Walking a three-helix minibinder across a restriction enzyme subunit

The target is a bacterial restriction endonuclease subunit S, the part of such enzymes that recognizes the DNA sequence, and the binder is a minibinder of 72 residues.

Target sequence: MSFNWPEFSIDELKAPTKGAIAMGPFGSRIKAENFVDSGVPVLKGGNLHGAYINDSDCDFLTEEKAEELKSSVVYEGDIVITHRGTIGQVSIVSDESKYPRYVVSQSQLKISLDKTKVNPYYVNYYLRSRLGQYQLLSFASQVGVPAIAKASTSVKQIRVPCPPLSEL

Starting binder sequence: QKKIMSRKEVRKRFEKIFEVAKENGVDVERLISKLSSIKEMVKSGKMSEKEAQKALAFLLVEIAEAKFEESQ

Computed backbone of the complex, before any changes:
């Protein structure tokens, strides 16, 4: 008989704030004409190749446009997942990030975690692991462009084995 | 002196985690060595507490993955 850590869903681990799990802007609310030379950076699939976001080359939105899209804003400790296109990408906004906040693009989804329950870096690494990827990609749809069906609902169901970090 | 003290402290502090690692077939002595090194680097100022928490988080995922491979 194996000794296992308790498992919790992402829905159980999410921050208690409104919109802790949210998709990027619906429809075409971000267009090429919205990009400016400086402002609030946008995270796209090209920024999500590693465990941590890569913000060395970003498109930017004005402060005003970012405010219109505030439900899609992420901060340090938030996890960003691609749900359409290159599905399987998972990156955290780390403490090495250059900007105070980012807007995630249409093909991305944010996860804000409750830091009193779990270390966000642990969840980020887990979602990138074979076990996390198996669950994430199990929701994939084969219709056209690769996508996670009902991405927000699906992500909430992912189960994470959680060591009791308060005992560490 | 300090290595002996560090390994004993690591072994006691993470005892429950090492029990799970052993059940999953993970080399516990290797984990003790890695954790002792992390504590030493934090104590000497070569690694921050935040960096140590990330390194611990990564080690915990390795333990979780070992269980999946064992069950295959």
């Amino acid at each position: 008989m194996s000794f296992n850590w308790p498992e919790f869903s992402i829905d159980e681990l999410k921050a208690p704030t409104k919109g802790a799990i949210a998709m990027g802007p619906f429809g075409s609310r971000i267009k090429a004409e919205n990009f400016v030379d400086s402002g609030v950076p946008v995270l796209k699939g090209g920024n999500l190749h590693g465990a941590y976001i890569n913000d060395s080359d970003c498109d930017f939105l004005t402060e005003e446009k970012a405010e219109e899209l505030k439900s899609s804003v992420v901060y340090e400790g938030d996890i960003v997942i691609t749900h359409r296109g290159t599905i399987g990408q998972v990156s955290i906004v780390s403490d090495e990030s250059k900007y105070p906040r980012y807007v995630v693009s249409q093909s991305q989804l944010k996860i804000s975690l409750d830091k009193t329950k779990v270390n966000p870096y642990y969840v980020n690494y887990y979602l990138r692991s074979r076990l996390g990827q198996y669950q994430l990609l199990s929701f994939a749809s084969q219709v056209g462009v690769p996508a996670i069906a009902k991405a927000s609902t699906s992500v909430k169901q992912i189960r994470v084995p959680c060591p009791p970090l308060s005992e560490l | 002196q300090k290595k002996i003290m560090s390994r004993k402290e690591v072994r006691k502090r993470f005892e429950k985690i090492f029990e799970v690692a052993k059940e999953n077939g993970v080399d516990v002595e290797r984990l003790i060595s890695k954790l002792s090194s992390i504590k030493e680097m934090v104590k000497s100022g070569k690694m921050s507490e935040k960096e140590a928490q990330k390194a611990l988080a990564f080690l915990l995922v390795e333990i979780a993955e070992a269980k999946f491979e064992e069950s295959q």

The site on the target brings together three kinds of surface. The first is greasy: F3, W5 and P6 near the target's start, with P161, P163, P164, L165 and L168 near its end. The second is a helical stretch rich in tyrosine, Y121, Y122, Y125 and Y126, followed by S129, R130, L131 and Y134. The third is acidic, with E76, D95 and E96 in loops. The binder faces this site mainly with its first and third helices. Every structure and every effect described here was computed, by modelling the complex and judging its interface; nothing was measured. Each design was compared with the parent sequence, meaning the best design up to that point.

The first design carried the mutation R to P at position 13, in the binder's first helix. It was predicted to be harmless, about level with the parent sequence, which stayed in place. In the parent, the R13 side chain hydrogen-bonded to the backbone of target L168 and packed against that residue. P13 had only a marginal contact with target E167. The lost contacts were apparently not critical to the modelled interface.

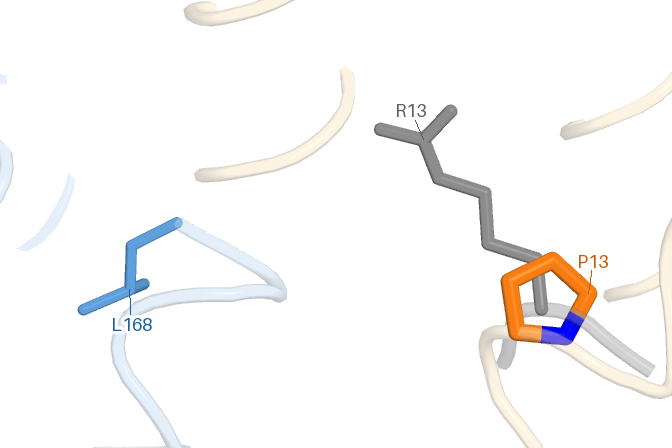
Close-up of R13P with target residue L168, the old side chain in gray, the new one in orange and the target in blue. Dashes in these pictures mark polar contacts in a single prediction; the text counts only contacts that most of the models share.

Next came K to A at position 67, at the end of the third helix. This mutation was computed to be favorable, and the design became the new parent sequence. K67 had made only a slight contact with target S2, whereas A67 packed against target F3. Binder residues I17 and A64 also gained packing on target W5. A likely reason is that a small, uncharged side chain suits this aromatic patch better than lysine's charge.

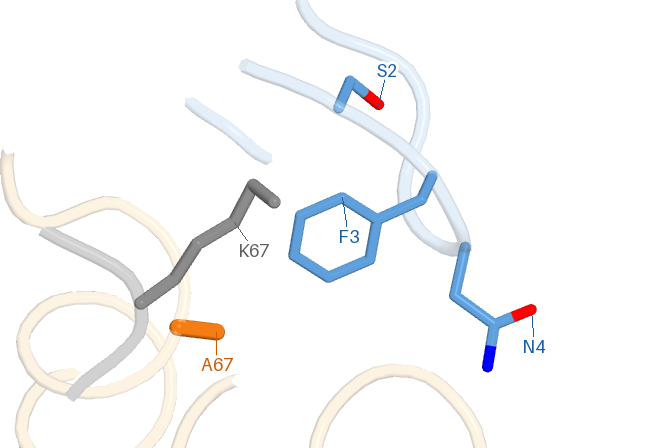
Close-up of K67A with target residues S2, F3 and N4.

The third design changed E to K at position 65, in the third helix. It was predicted to be strongly harmful, so A67 remained the only change carried forward. E65 had packed on target S129 and L131, and its side chain had hydrogen-bonded to the backbone of target R130. With K65 the model no longer placed the binder reliably, leaving no new contacts to compare. A positive charge beside the positively charged R130 probably repels it.

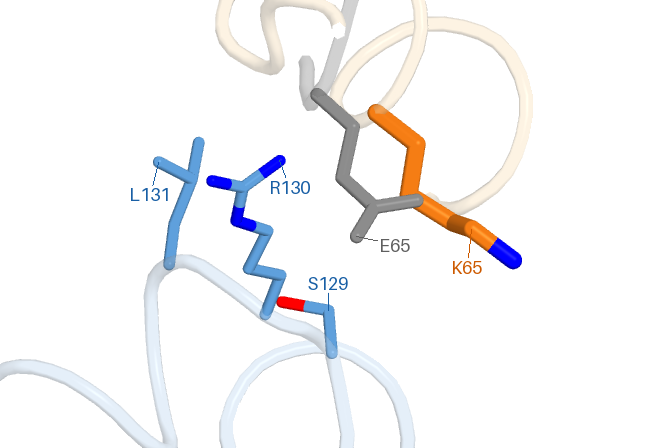
Close-up of E65K with target residues S129, R130 and L131.

Position 61, also in the third helix, was then changed from V to I. The predicted effect was strongly negative, and the parent sequence was kept. Yet I61 touched the same target tyrosines as V61 had: Y122, Y125 and Y126. Elsewhere, binder F14 gained packing on target L168, and K50 gained a salt bridge with target E76 and packing on D95. The contacts therefore don't explain the loss; one possibility is that the slightly larger side chain crowds the tyrosines.

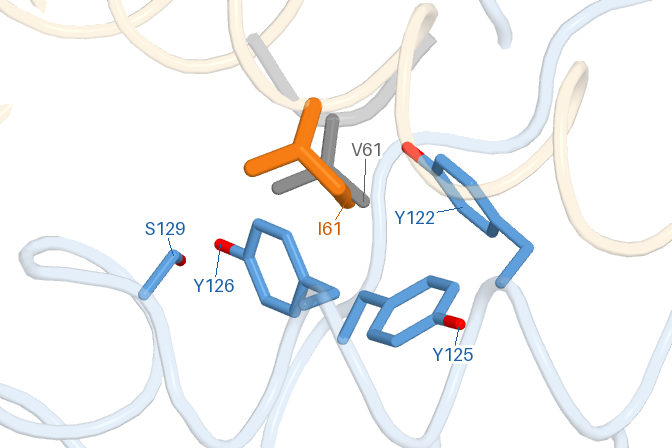
Close-up of V61I with target residues Y122, Y125, Y126 and S129.

The fifth design replaced K with F at position 16, in the first helix. It was expected to make little difference, and the parent sequence stayed. K16 had made a minor contact with target N4, while F16 packed on target P163. The binder shifted on the surface: V20 gained packing on target W5 and A64 on F3, but I17 lost W5, and Q53 lost a hydrogen bond from its backbone to target N119. The new binder pose also put E51 near target E96, two like charges. These gains and losses may roughly cancel.

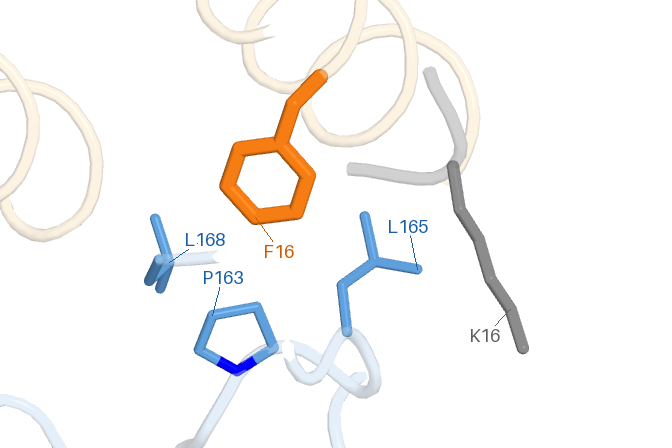
Close-up of K16F, with the old binder laid onto the new pose, and target residues P163, L165 and L168.

Two mutations were then made together: K to Q at position 3, in the loop before the first helix, and A to Y at position 67. The pair was predicted to bind more weakly, and neither was kept. K3 had packed on target S166; Q3 held no steady contact. Y67 still packed on target F3, as A67 had, and the binder's R13 side chain gained a hydrogen bond to the backbone of target E167. Because the mutations came together, the harm can't be assigned to either one.

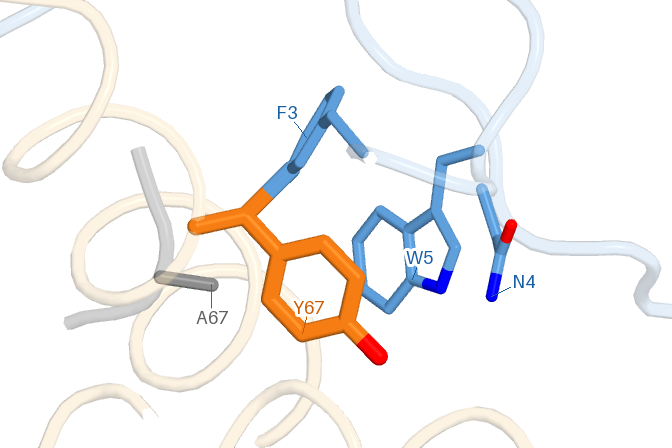
Close-up of A67Y with target residues F3, N4 and W5.

At position 14, in the first helix, F was changed to G. The design was computed to be neutral, and the parent sequence was retained. In this parent, F14 had no steady contact with the target, and G14 merely grazed target N4. The pose moved, with binder Q53 gaining a hydrogen bond to target N119 and packing on it, and K54 gaining a salt bridge with target E96. Removing a side chain that was doing little at the interface would be expected to cost little.

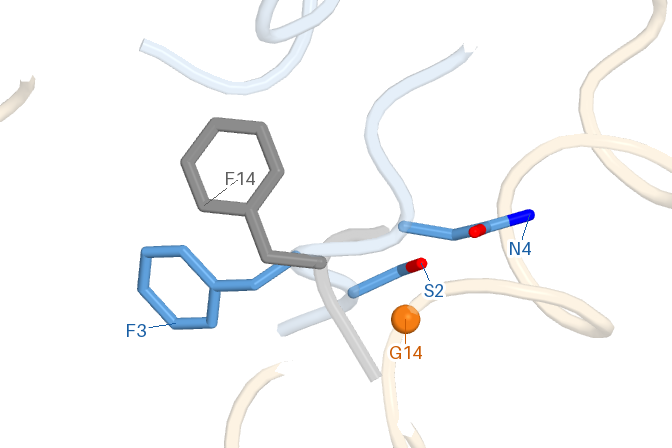
Close-up of F14G, with the old binder laid onto the new pose, and target residues S2, F3 and N4.

The mutation E to M at position 69 fell in the loop after the third helix. It too was predicted to be harmless, neither gaining nor losing much, and was not carried forward. E69 had formed a salt bridge with target R130, which M69 barely contacted. Meanwhile binder F14 gained packing on target W5 and E167, which may have made up for the lost charge pairing.

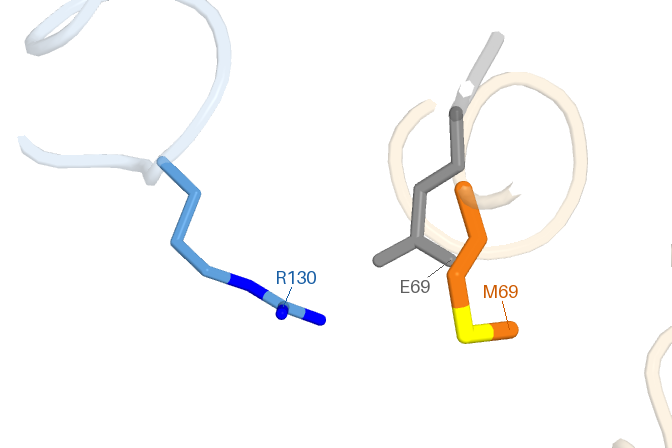
Close-up of E69M with target residue R130.

Position 54, in the third helix, went from K to R. This was expected to hurt, and the parent sequence stayed. The contacts give little clue: R54 kept the salt bridge with target D95 and the packing on Y121, and even added packing on Y125. Both side chains are positively charged, so charge doesn't separate them. Arginine's bulkier end group may simply fit less well here.

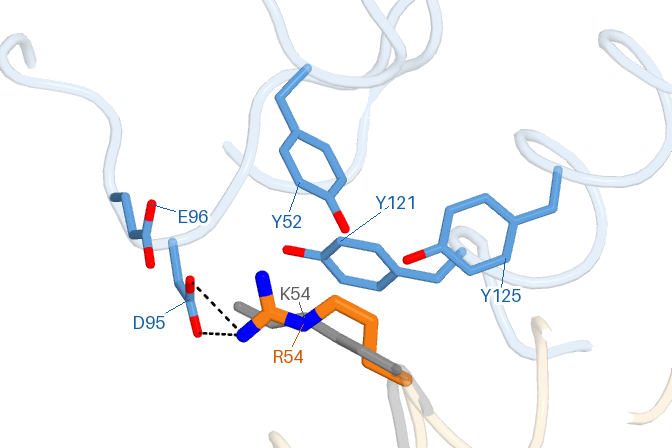
Close-up of K54R with target residues Y52, D95, E96, Y121 and Y125.

Position 3 was tried again, this time from K to R. The design came out about even with the parent sequence in the predictions, so K3 remained. R3 lost the packing on target S166, just as Q3 had, while binder F14 gained packing on target L168. This suggests that the S166 contact matters little, although it doesn't settle which mutation harmed the earlier pair.

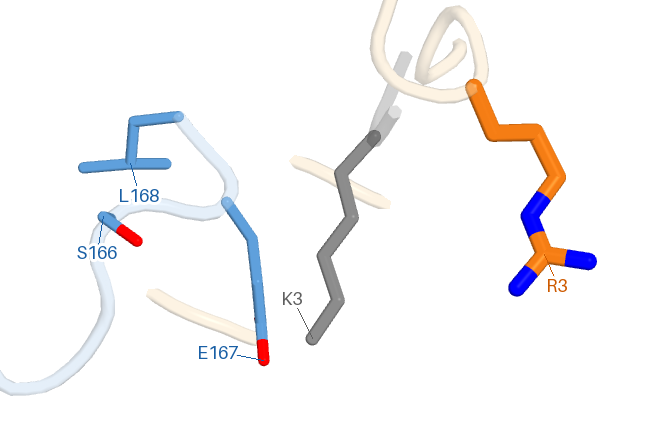
Close-up of K3R with target residues S166, E167 and L168.

In the next design, I became L at position 63, in the third helix. It was predicted to bind more tightly and became the new parent sequence, now carrying A67 and L63. Both side chains packed on target W5, so the direct contact hardly changed. The gains lay elsewhere: binder F14 packed on target W5, and E70 packed on R130 and Y134. Leucine is the same size as isoleucine but differently branched, which may have let the neighbors settle better.

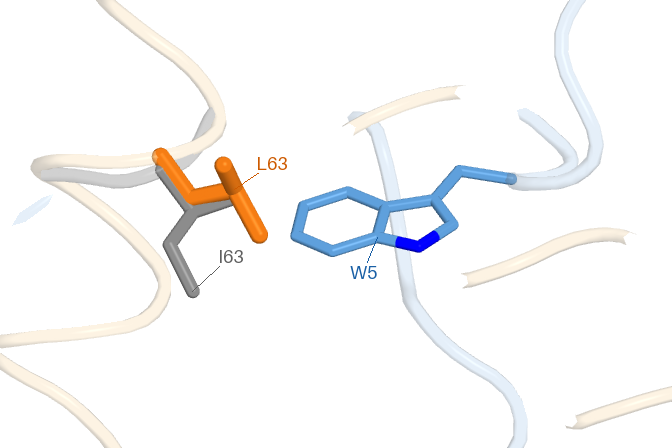
Close-up of I63L with target residue W5.

Position 14 was then changed from F to R. The predicted effect was negative, and F14 was kept. In this newer parent, F14 packed on target W5 and L168; R14 kept only L168. The pose shifted, and although E69 gained a salt bridge with target R130, binder L60 lost W5, F68 lost F3, and E65 lost the hydrogen bond from its backbone to R130. A charged side chain probably suits this greasy patch poorly. Glycine had been neutral here, but in a parent where F14 was not yet engaged.

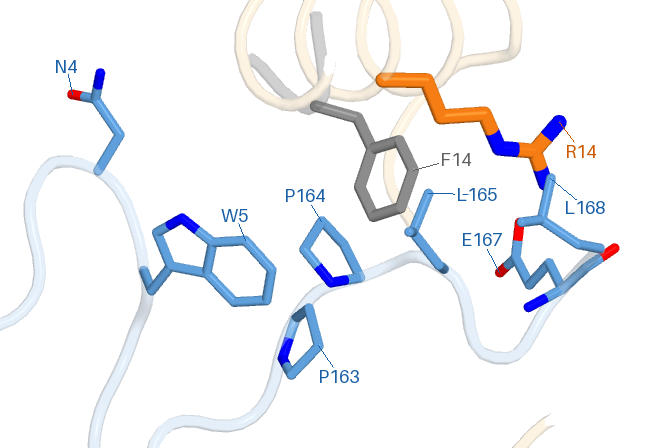
Close-up of F14R with target residues N4, W5, P163, P164, L165, E167 and L168.

The thirteenth design changed I to L at position 17, in the first helix. It was computed to be unfavorable, and I17 stayed. I17 had packed on both target F3 and W5; L17 kept W5 only. Farther away, binder E70 lost its salt bridge with target R130 and its packing on R130 and Y134, while E69 gained a salt bridge with R130. The change of branching may have cost the fit against F3.

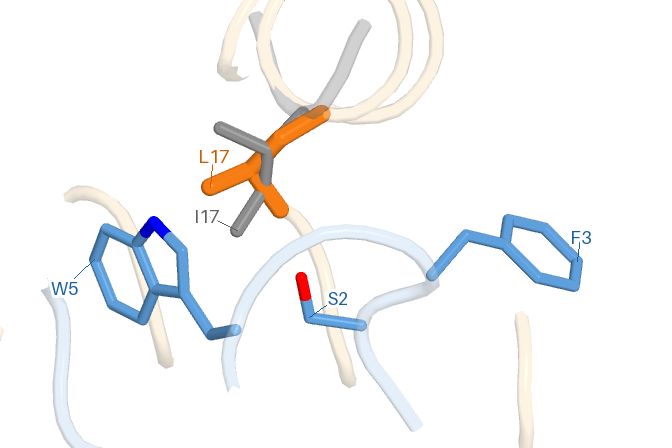
Close-up of I17L with target residues S2, F3 and W5.

Position 65 came up again, with E changed to R. The design was predicted to be badly harmed, and E65 was retained. E65 had packed on target S129 and hydrogen-bonded with R130 through both its side chain and its backbone. With R65, as with K65, the model gave no reliable placement. The same inference covers both: a positive charge is poorly suited to a spot next to target R130.

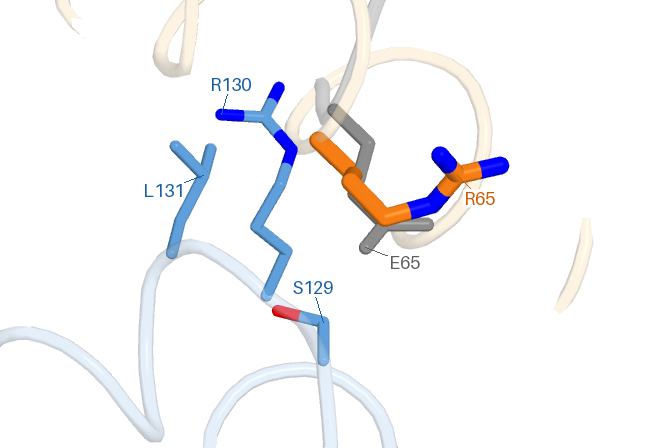
Close-up of E65R, with the variant laid onto the earlier design's pose, and target residues S129, R130 and L131.

Then A was changed to G at position 57, in the middle of the third helix. This small mutation was expected to hurt severely, and the parent sequence was unchanged. A57 had packed on three target tyrosines, Y121, Y122 and Y125. With G57 the predicted placement of the binder was no longer trustworthy. Glycine has no side chain to offer those rings, which probably contributes to the loss.

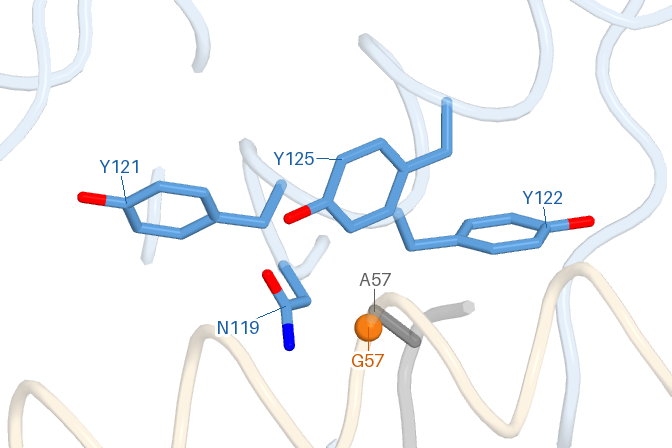
Close-up of A57G with target residues N119, Y121, Y122 and Y125.

Two mutations were again combined: K to I at position 3 and A to V at position 64, in the third helix. Together they were predicted to be helpful, and both entered the new parent sequence. K3 had held no steady contact, but I3 packed on target P6. A64 had made only slight contacts, but V64 packed on target F3 and P163. Binder M5 and R13 also gained packing on W5, and the R13 side chain hydrogen-bonded to the backbone of N4. Against this, L60 and L63 lost W5, and Q53 lost its backbone hydrogen bond to N119. Extra greasy surface probably helped, but the shares of I3 and V64 can't be separated.

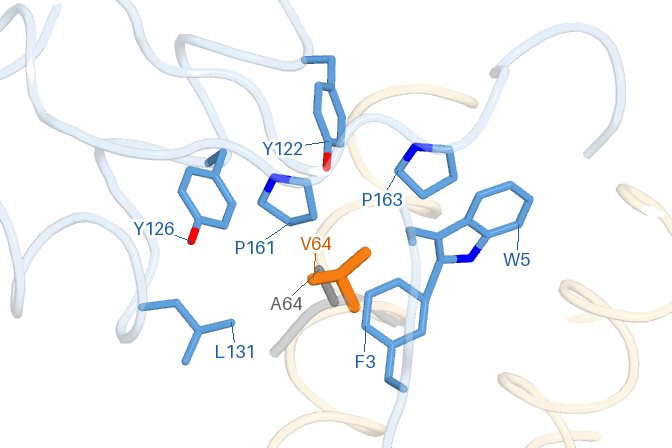
Close-up of A64V with target residues F3, W5, Y122, Y126, L131, P161 and P163.

Position 17 was revisited, with I changed to W. The design was predicted to bind more weakly, so I17 stayed once more. W17 still packed on target W5 and gained a side-chain hydrogen bond to the backbone of F3, but it no longer packed on F3. Binder L56 also lost its packing on target L165. Tryptophan is much larger than isoleucine and may not fit the space.

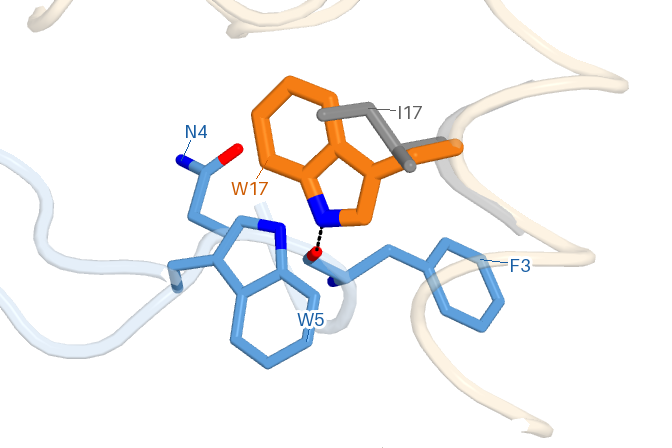
Close-up of I17W with target residues F3, N4 and W5.

The last design changed L to I at position 35, in the second helix. It was computed to be favorable and was carried forward. Both side chains packed on target L168, and the one gain recorded was binder I3 packing on target F8. That is a thin explanation for the improvement, so the cause remains uncertain.

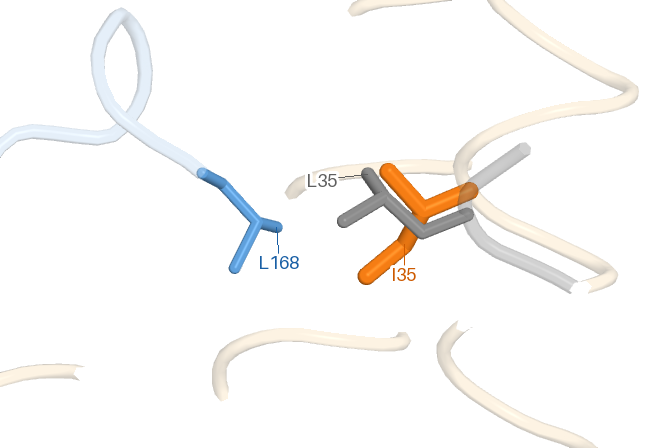
Close-up of L35I with target residue L168.

This last design is the overall best, predicted to be far better than the starting binder, and its modelled interface is a confident one. It carries I3, I35, L63, V64 and A67.

Final binder sequence: QKIIMSRKEVRKRFEKIFEVAKENGVDVERLISKISSIKEMVKSGKMSEKEAQKALAFLLVELVEAAFEESQ

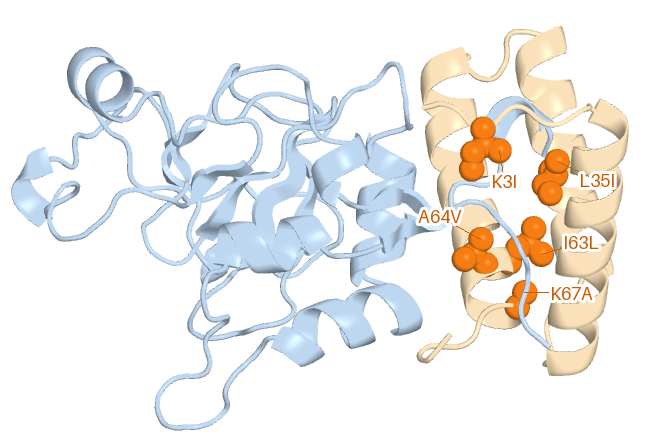
The whole final complex, with the target in pale blue, the binder in pale orange, and the side chains that differ from the start as orange spheres.

Taken together, the predictions favor a binder that matches each part of this target with its own kind of side chain. Against the greasy patch around target F3, W5, P163 and L168, they favor nonpolar residues: I17, I35, V64, A67 and, once engaged, F14. Shape matters as well as greasiness, since both leucine and tryptophan were expected to hurt at position 17. I3 belongs to this group with less certainty, because it was tested only alongside V64.

Against the target's tyrosines, the third helix needs small side chains that still offer some surface: A57 and V61. Both glycine at 57 and isoleucine at 61 were predicted to be strongly harmful. Near target R130, position 65 calls for the negative charge of glutamate, and lysine or arginine there should be avoided. Facing target D95, K54 is preferred over arginine even though both can form the salt bridge.

Other positions look more forgiving. Single mutations at 13, 16 and 69 changed little in the predictions, although each was tried only once and in an earlier parent. Many contacts also moved when a distant residue changed, so a position's importance is best judged again whenever the parent sequence changes.